The target is dynein light chain from Ananas comosus.

Target sequence: MAEGAAASVARLRVSDNNRKKPAAKITLKSADMAEEMREEVFCCARAAFDGHAMEKDVAEYIKKEFDRNHGPTWHCIVGGNFGSFVTHETNHFIYFYIESKAGLLFKSG

Starting binder, a nanobody, numbered sequentially along the chain: QVQLQESGGGLVQAGGSLRLSCAASGSISSRSVMGWYRQAPGKQREFVAISYSTGIAYAGSVKGRFTISRDNAKNTVYLQMNSLEPEDTAVYYCNVRRGLTDYWGQGTQVTVSA

Here is the predicted structure of the unmutated complex.
Amino acid sequence: MAEGAAASVARLRVSDNNRKKPAAKITLKSADMAEEMREEVFCCARAAFDGHAMEKDVAEYIKKEFDRNHGPTWHCIVGGNFGSFVTHETNHFIYFYIESKAGLLFKSG
Amino acid sequence: QVQLQESGGGLVQAGGSLRLSCAASGSISSRSVMGWYRQAPGKQREFVAISYSTGIAYAGSVKGRFTISRDNAKNTVYLQMNSLEPEDTAVYYCNVRRGLTDYWGQGTQVTVSA
């Protein structure tokens, strides 16, 4: 169950979040990923949504960031309602919501 | 255009500290993503620390030892490196992102001797 992970994500870093604006709510749904990398995902996803209106552009931003930071090949899907089933490298999979949007990020390559 | 100037690298003994600086010239905002990457000989460039507008991320290998900070008035990002280990030896690169465009510095050598 992802209950504990969702609680840790809900502990937002309000003091770091542009001084005035509350951080977007993130709900972790499923993960095979180290805690530090999950934190990186959340910071990156928030930045991506702050800077891009289209889901395709958000997904591209996140995918490229993780390729840059951790090597290829990452895949990212962002949207409101989708089913998925993927094969991923151990410790390199995360599925989460940011506000009403789902994010799927995994390394397989 | 954005131009980046790194400074603060050098030779240090294990256990020591260094502070890297990267001054950005040109038009950047307080919301620009700034970060540090490093590349050791024979290895791929890896992320070290990134200051997003939404928070800070560290590579697991440096968390607790390295601290990224920024001075938006000076358009400068810093990397305080404590408890340095020989494995931290690398060329350290400053990176600034505007949208999907990357700007990279020339790099500064950090060498940690046993």
């Amino acid at each position: 169950m992802a209950e504990g992970a969702a609680a840790s994500v809900a502990r937002l870093r309000v003091s770091d979040n542009n001084r005035k604006k509350p951080a977007a709510k993130i709900t972790l749904k499923s993960a095979d990923m180290a805690e530090e990398m999950r934190e990186e995902v959340f910071c990156c996803a928030r930045a991506a949504f702050d800077g891009h209106a289209m889901e395709k552009d958000v997904a591209e931003y996140i995918k490229k960031e993780f390729d840059r930071n951790h090597g290829p090949t990452w895949h990212c899907i962002v949207g409101g309602n989708f089913g998925s089933f993927v094969t991923h490298e151990t410790n390199h999979f995360i599925y989460f919501y940011i506000e009403s949007k789902a994010g799927l990020l995994f390394k397989s390559g | 255009q954005v131009q980046l100037q790194e400074s603060g690298g050098g030779l240090v003994q294990a256990g020591g500290s260094l502070r890297l600086s990267c001054a950005a010239s040109g038009s950047i905002s307080s919301r620009s993503v700034m970060g540090w990457y490093r590349q050791a000989p024979g290895k791929q460039r890896e992320f070290v620390a990134i200051s997003y507008s939404t928070g800070i991320a560290y590579a697991g290998s440096v968390k607790g030892r390295f601290t990224i900070s920024r001075d938006n008035a000076k358009n400068t990002v810093y990397l305080q490196m404590n408890s340095l280990e020989p494995e931290d030896t690398a060329v350290y690169y400053c990176n600034v992102r505007r949208g999907l465009t990357d700007y990279w510095g020339q790099g500064t050598q950090v060498t940690v001797s046993a």

All structures and outcomes here are computed, with effects on binding judged from predicted complexes rather than measured.

## Mutant 1: T54V and G55I

Both replacements fall in the binder's CDR2. T54 hydrogen-bonds to the backbone of target C43 and rests against target R46 and A47, while G55 only grazes C43. The interface after the pair is plausibly far less stable, and the starting design remains the current lead. No reliable placement emerges for the mutant. Losing a hydroxyl and stiffening a glycine could each disturb the loop, but their effects cannot be separated here.

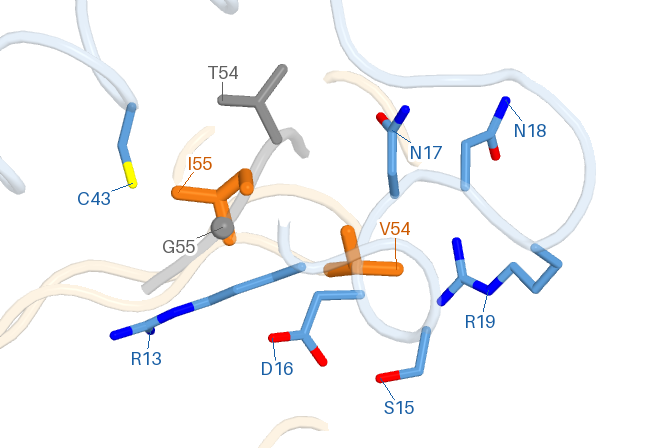
T54V and G55I laid onto the earlier pose near target R19 and C43, with old side chains gray, new ones orange and target residues blue. In every panel, a dashed line is a polar contact in that particular model; some don't hold up in repeat predictions, and the text doesn't count them.

## Mutant 2: S53R and L100F

Binder S53, in CDR2, just brushes target D50, and L100, in CDR3, makes only slight contact with target E60 and Y61. Computationally, the binder carrying both replacements binds far more favorably and becomes the current lead.

R53 forms a salt bridge with D50, and F100 lies against target H52, E60, Y61 and K64. Binder T54 shifts its contacts toward D50, giving up R46 and its hydrogen bond to C43. Both larger side chains seem to reach surface their predecessors left unused, although this mutant cannot divide the credit.

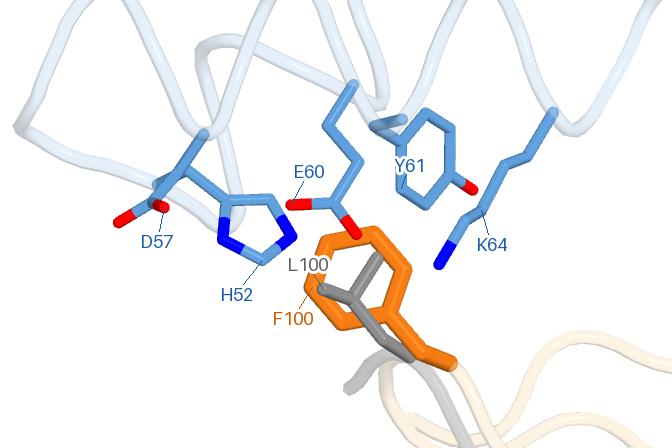
L100F with target H52, D57, E60, Y61 and K64.

## Mutant 3: I56H

Binder I56, in CDR2, sits at the fringe of target C43. I56H is expected to raise affinity, and it joins the current lead.

The histidine touches C43 just as lightly, so its own contacts do not explain the gain. The binder repositions, however: R53 gains a hydrogen bond to the backbone of target K21, T54 meets target A23, and Y52 meets target C44, while some other contacts lapse. The benefit may therefore be indirect.

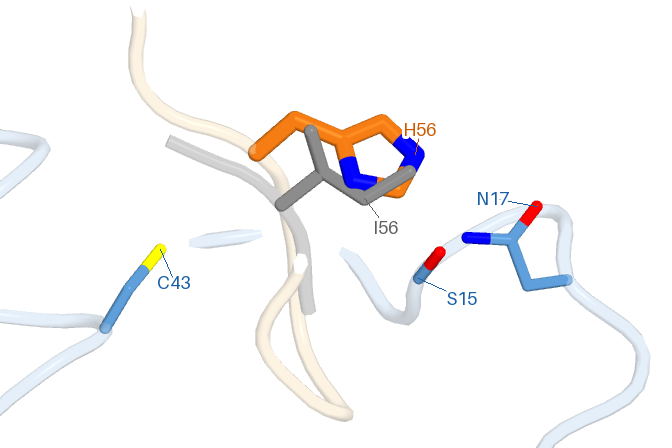
I56H with target S15, N17 and C43.

## Mutant 4: Y52L

Binder Y52, in CDR2, lies across target C43, C44 and A47 and both touches and hydrogen-bonds to target E65. With Y52L introduced, predicted affinity falls sharply, and the current lead stands. The mutant has no dependable binding position. Leucine is hydrophobic but lacks both the flat ring and the hydroxyl, either of which could matter here.

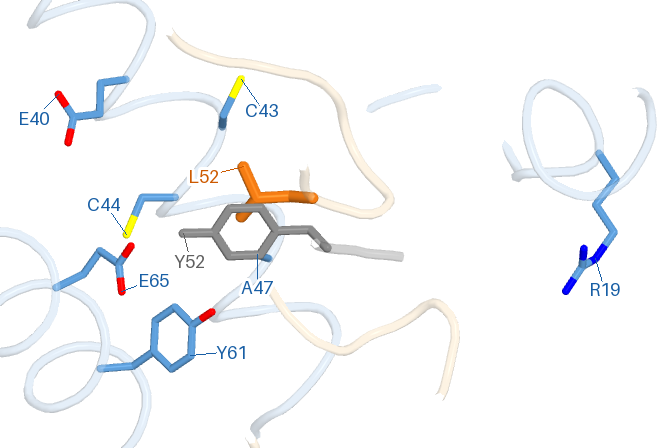
Y52L with target C43, C44, A47 and E65.

## Mutant 5: Y52F

This replacement keeps the ring that covers target C43, C44 and A47 and removes only the hydroxyl that bonds to target E65. The interface after Y52F is plausibly much less stable, so tyrosine stays. Again the model cannot place the binder with confidence. Since so little else changes, the hydrogen bond to E65 appears to be a key anchor.

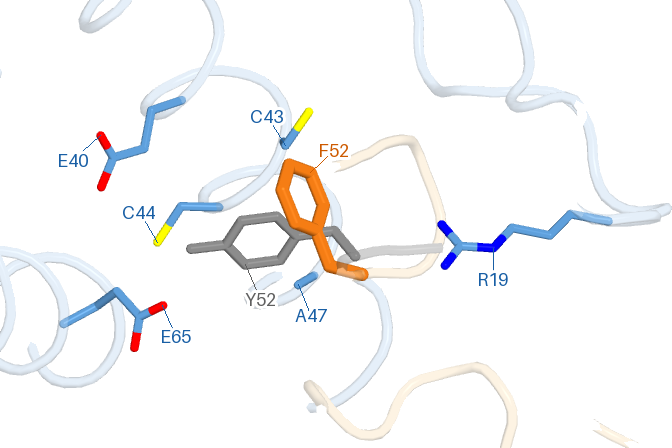
Y52F laid onto the earlier pose beside target C43, C44, A47 and E65.

## Mutant 6: T54V

In the current lead, binder T54 rests against target A23 and R46. Computationally, the binder carrying T54V alone binds less favorably, and the replacement is dropped.

Valine keeps both contacts. Elsewhere, binder F100 trades target D57 for K64, and binder K63 gains a salt bridge with target E39. These changes do not readily explain the loss. Valine is close to threonine in shape, so the site may prefer some polarity.

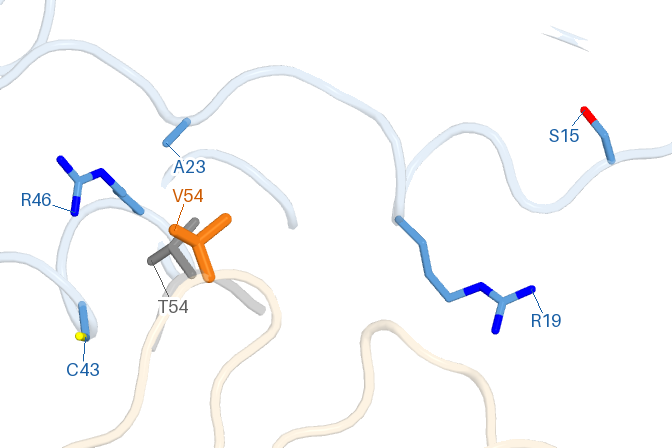
T54V with target A23, C43 and R46.

## Mutant 7: T54Y

The same threonine, in contact with target A23 and R46, now becomes a large aromatic residue. T54Y is expected to lower affinity greatly, leaving the current lead in place.

Tyrosine keeps A23 but not R46, the binder shifts, and its R53 loses the hydrogen bond to the backbone of target K21. The ring probably takes too much room. Together with valine, it suggests a position suited to a side chain both small and polar.

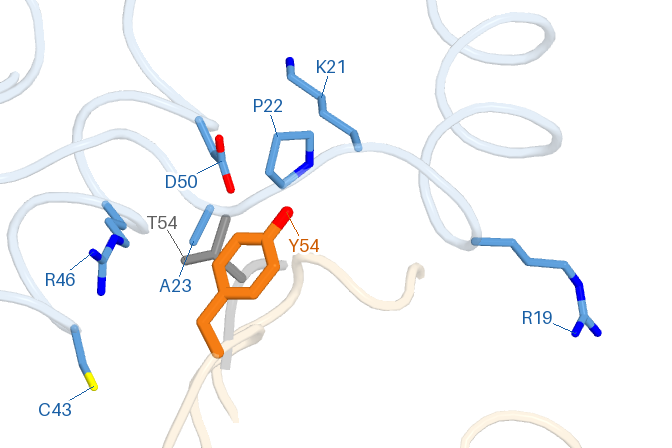
T54Y with target K21, A23, R46 and D50.

## Mutant 8: R53L

Binder R53 forms a salt bridge with target D50 and lies along target K21, hydrogen-bonding to its backbone despite their like charges. With R53L introduced, modelled affinity falls, and arginine is retained.

Leucine makes only a glancing contact with target K20, and the binder moves. Its R31, in CDR1, takes up a salt bridge with D50. This may cushion the loss, but apparently does not make up for arginine's combination of charge, reach and hydrogen bonding.

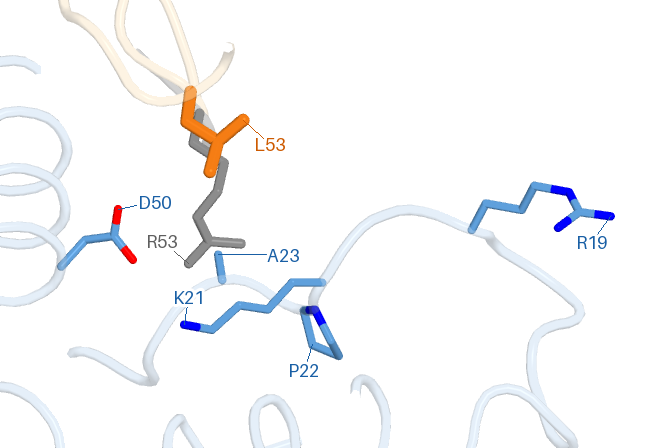
R53L with target K21, P22, A23 and D50.

## Mutant 9: A59Y

Binder A59, in CDR2, has no lasting contact with the target. The interface after A59Y is plausibly about as stable as before, and the current lead is unchanged.

Tyrosine finds no steady partner either, although binder R31 and R53 pick up contacts with target N18. The position seems to lie outside the working interface, where added bulk is tolerated but brings little.

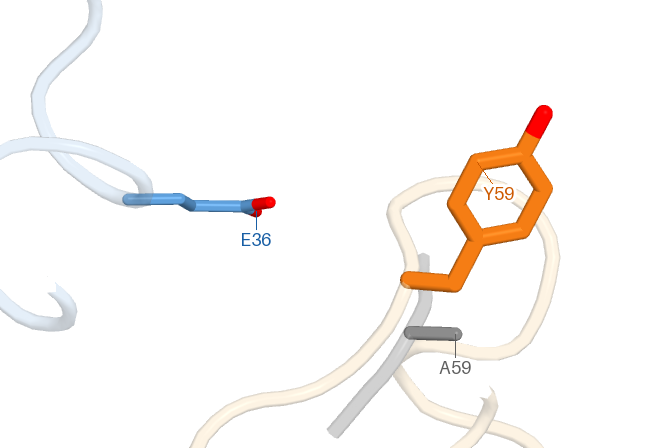
A59Y with target E36.

## Mutant 10: S30R and R97K

Binder S30, in CDR1, has no regular partner on the target. R97, in CDR3, forms a salt bridge with target E65 and lies near the positive charge of target R68. Computationally, the double mutant binds far less favorably than the current lead, and neither replacement is kept.

R30 makes a salt bridge with target D16, while K97 preserves the one with E65 and touches target Y61. The binder also shifts. Lysine may imitate arginine's geometry poorly, or R30 may pull the binder out of position. Either way, an extra salt bridge does not guarantee a better prediction.

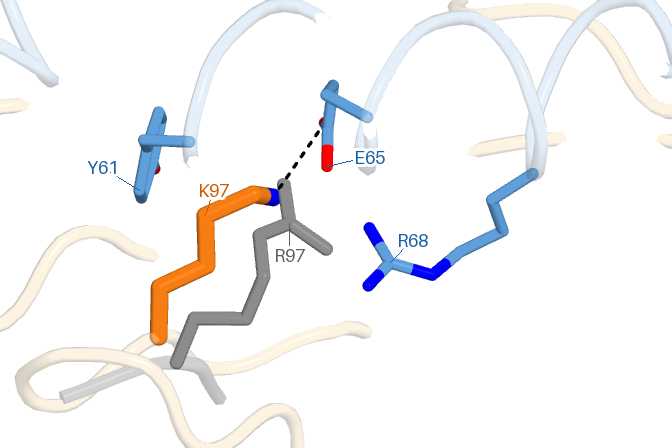
R97K with target Y61, E65 and R68.

## Mutant 11: Y52M

A flexible methionine replaces the binder tyrosine that covers target C43, C44 and A47 and bonds to E65. Y52M is expected to lower affinity substantially, and the current lead stands.

Methionine still touches C43, C44 and A47 but loses E65. The binder shifts, its Y37 leaving target R68 and its R53 losing the bond to the backbone of target K21. As with leucine and phenylalanine, hydrophobic character without the hydroxyl appears insufficient.

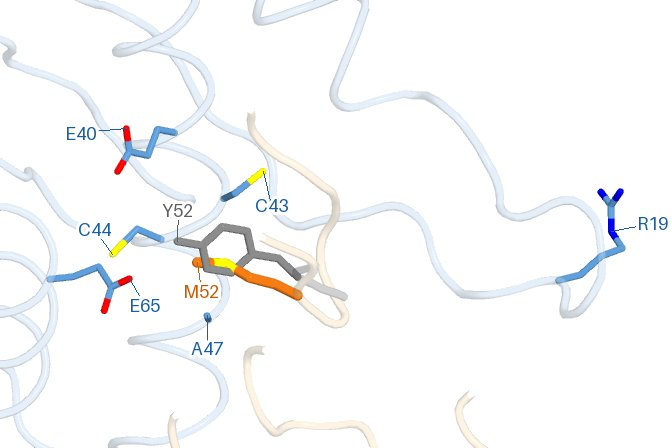
Y52M with target C43, C44, A47 and E65.

## Mutant 12: R97Y

Binder R97, the salt-bridge partner of target E65, is now replaced on its own. With R97Y introduced, computed affinity drops steeply, so arginine remains. No trustworthy arrangement of the complex is found. Tyrosine removes the repulsion from target R68 but also the attraction to E65, which is probably worth more, and its ring may fit poorly.

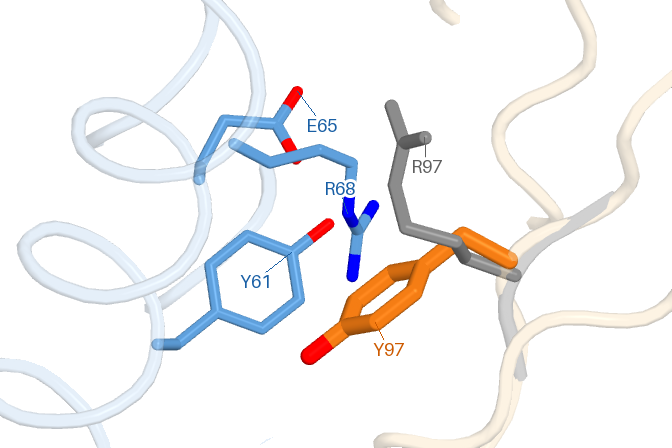
R97Y laid onto the earlier pose beside target Y61, E65 and R68.

## Mutant 13: R97D

This replacement reverses the charge of binder R97, which pairs with target E65 close to target R68. The interface after R97D is plausibly far less stable, and the current lead is retained. The prediction settles on no reliable complex. Aspartate could in principle pair with R68, but it is short and would likely repel E65.

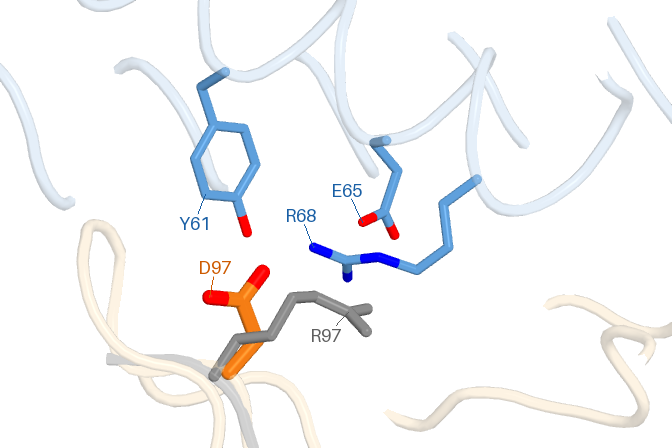
R97D laid onto the earlier pose beside target Y61, E65 and R68.

## Mutant 14: I50N

Binder I50, in CDR2, only skims target E65 and N69. Computationally, the binder carrying I50N binds more favorably and becomes the current lead.

Asparagine hydrogen-bonds to E65, joining binder Y52 and R97 around that carboxylate, and binder F100 regains contact with target K64. The likely reason for the gain is that a hydrogen-bond donor suits this polar spot better than a hydrocarbon of similar size.

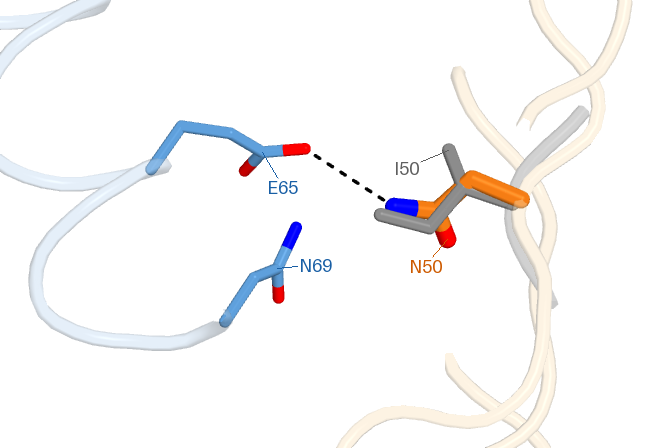
I50N with target E65 and N69.

## Mutant 15: A57Y and N95D

Binder A57, in CDR2, sits against target E40, and N95, in CDR3, lightly touches target R68. Together, A57Y and N95D are expected to lower affinity severely, and both are discarded. The mutant cannot be positioned with any assurance. Tyrosine may crowd E40, or aspartate may bring an unwelcome charge into the neighborhood of target E65, but neither can be blamed individually.

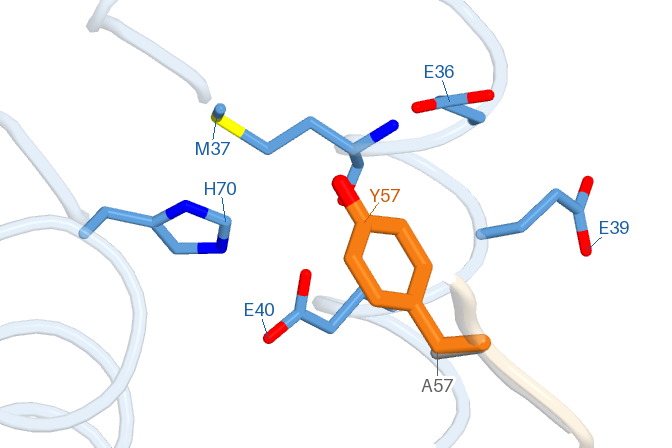
A57Y laid onto the earlier pose near target E36, E39, E40 and H70.

## Mutant 16: R53S

This replacement restores the original serine in place of the binder arginine that engages target D50 and K21. With R53S introduced, predicted affinity falls markedly, and the current lead keeps R53.

Serine holds no steady contact. Binder T54 leaves target A23 and returns to target A47 and the backbone of C43, as in the starting design. This reversal isolates R53 as an important contributor and agrees with the leucine mutant: the site appears to need a long, positive side chain.

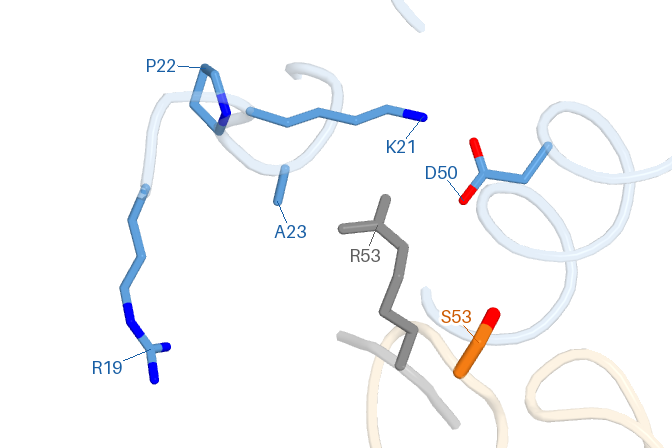
R53S with target K21, P22, A23 and D50.

## The final design and what the target favors

The best design overall carries I50N, S53R, I56H and L100F, and is predicted to bind far better than the starting nanobody, with a confidently modelled interface.

Final sequence: QVQLQESGGGLVQAGGSLRLSCAASGSISSRSVMGWYRQAPGKQREFVANSYRTGHAYAGSVKGRFTISRDNAKNTVYLQMNSLEPEDTAVYYCNVRRGFTDYWGQGTQVTVSA

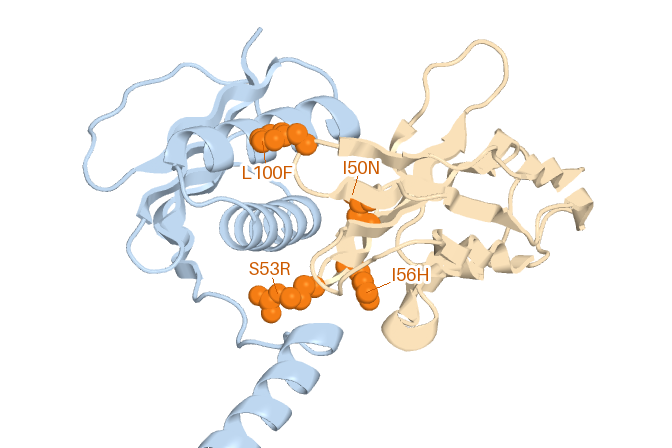
The whole final complex, with the target pale blue, the binder pale orange and side chains that differ from the start shown as orange spheres.

The predictions favor a binder that surrounds target E65 with polar partners: asparagine at binder position 50, tyrosine at 52 and arginine at 97. The tyrosine also covers target C43, C44 and A47. They also favor arginine at binder position 53, reaching target D50 and the K21 backbone, and a small polar threonine at 54 against target A23 and R46.

Histidine is preferred to isoleucine at binder position 56, perhaps indirectly. Phenylalanine at 100 fits against target H52, E60, Y61 and K64, although its contribution is never tested alone. Binder Y37, F47 and D102, also not varied, complete the interface around target E40, R68 and N69.

The models argue against removing the hydroxyl at binder position 52, giving up the positive charge at 53 or 97, and placing a hydrophobic or bulky residue at 54. Added bulk at 59 offers no predicted gain.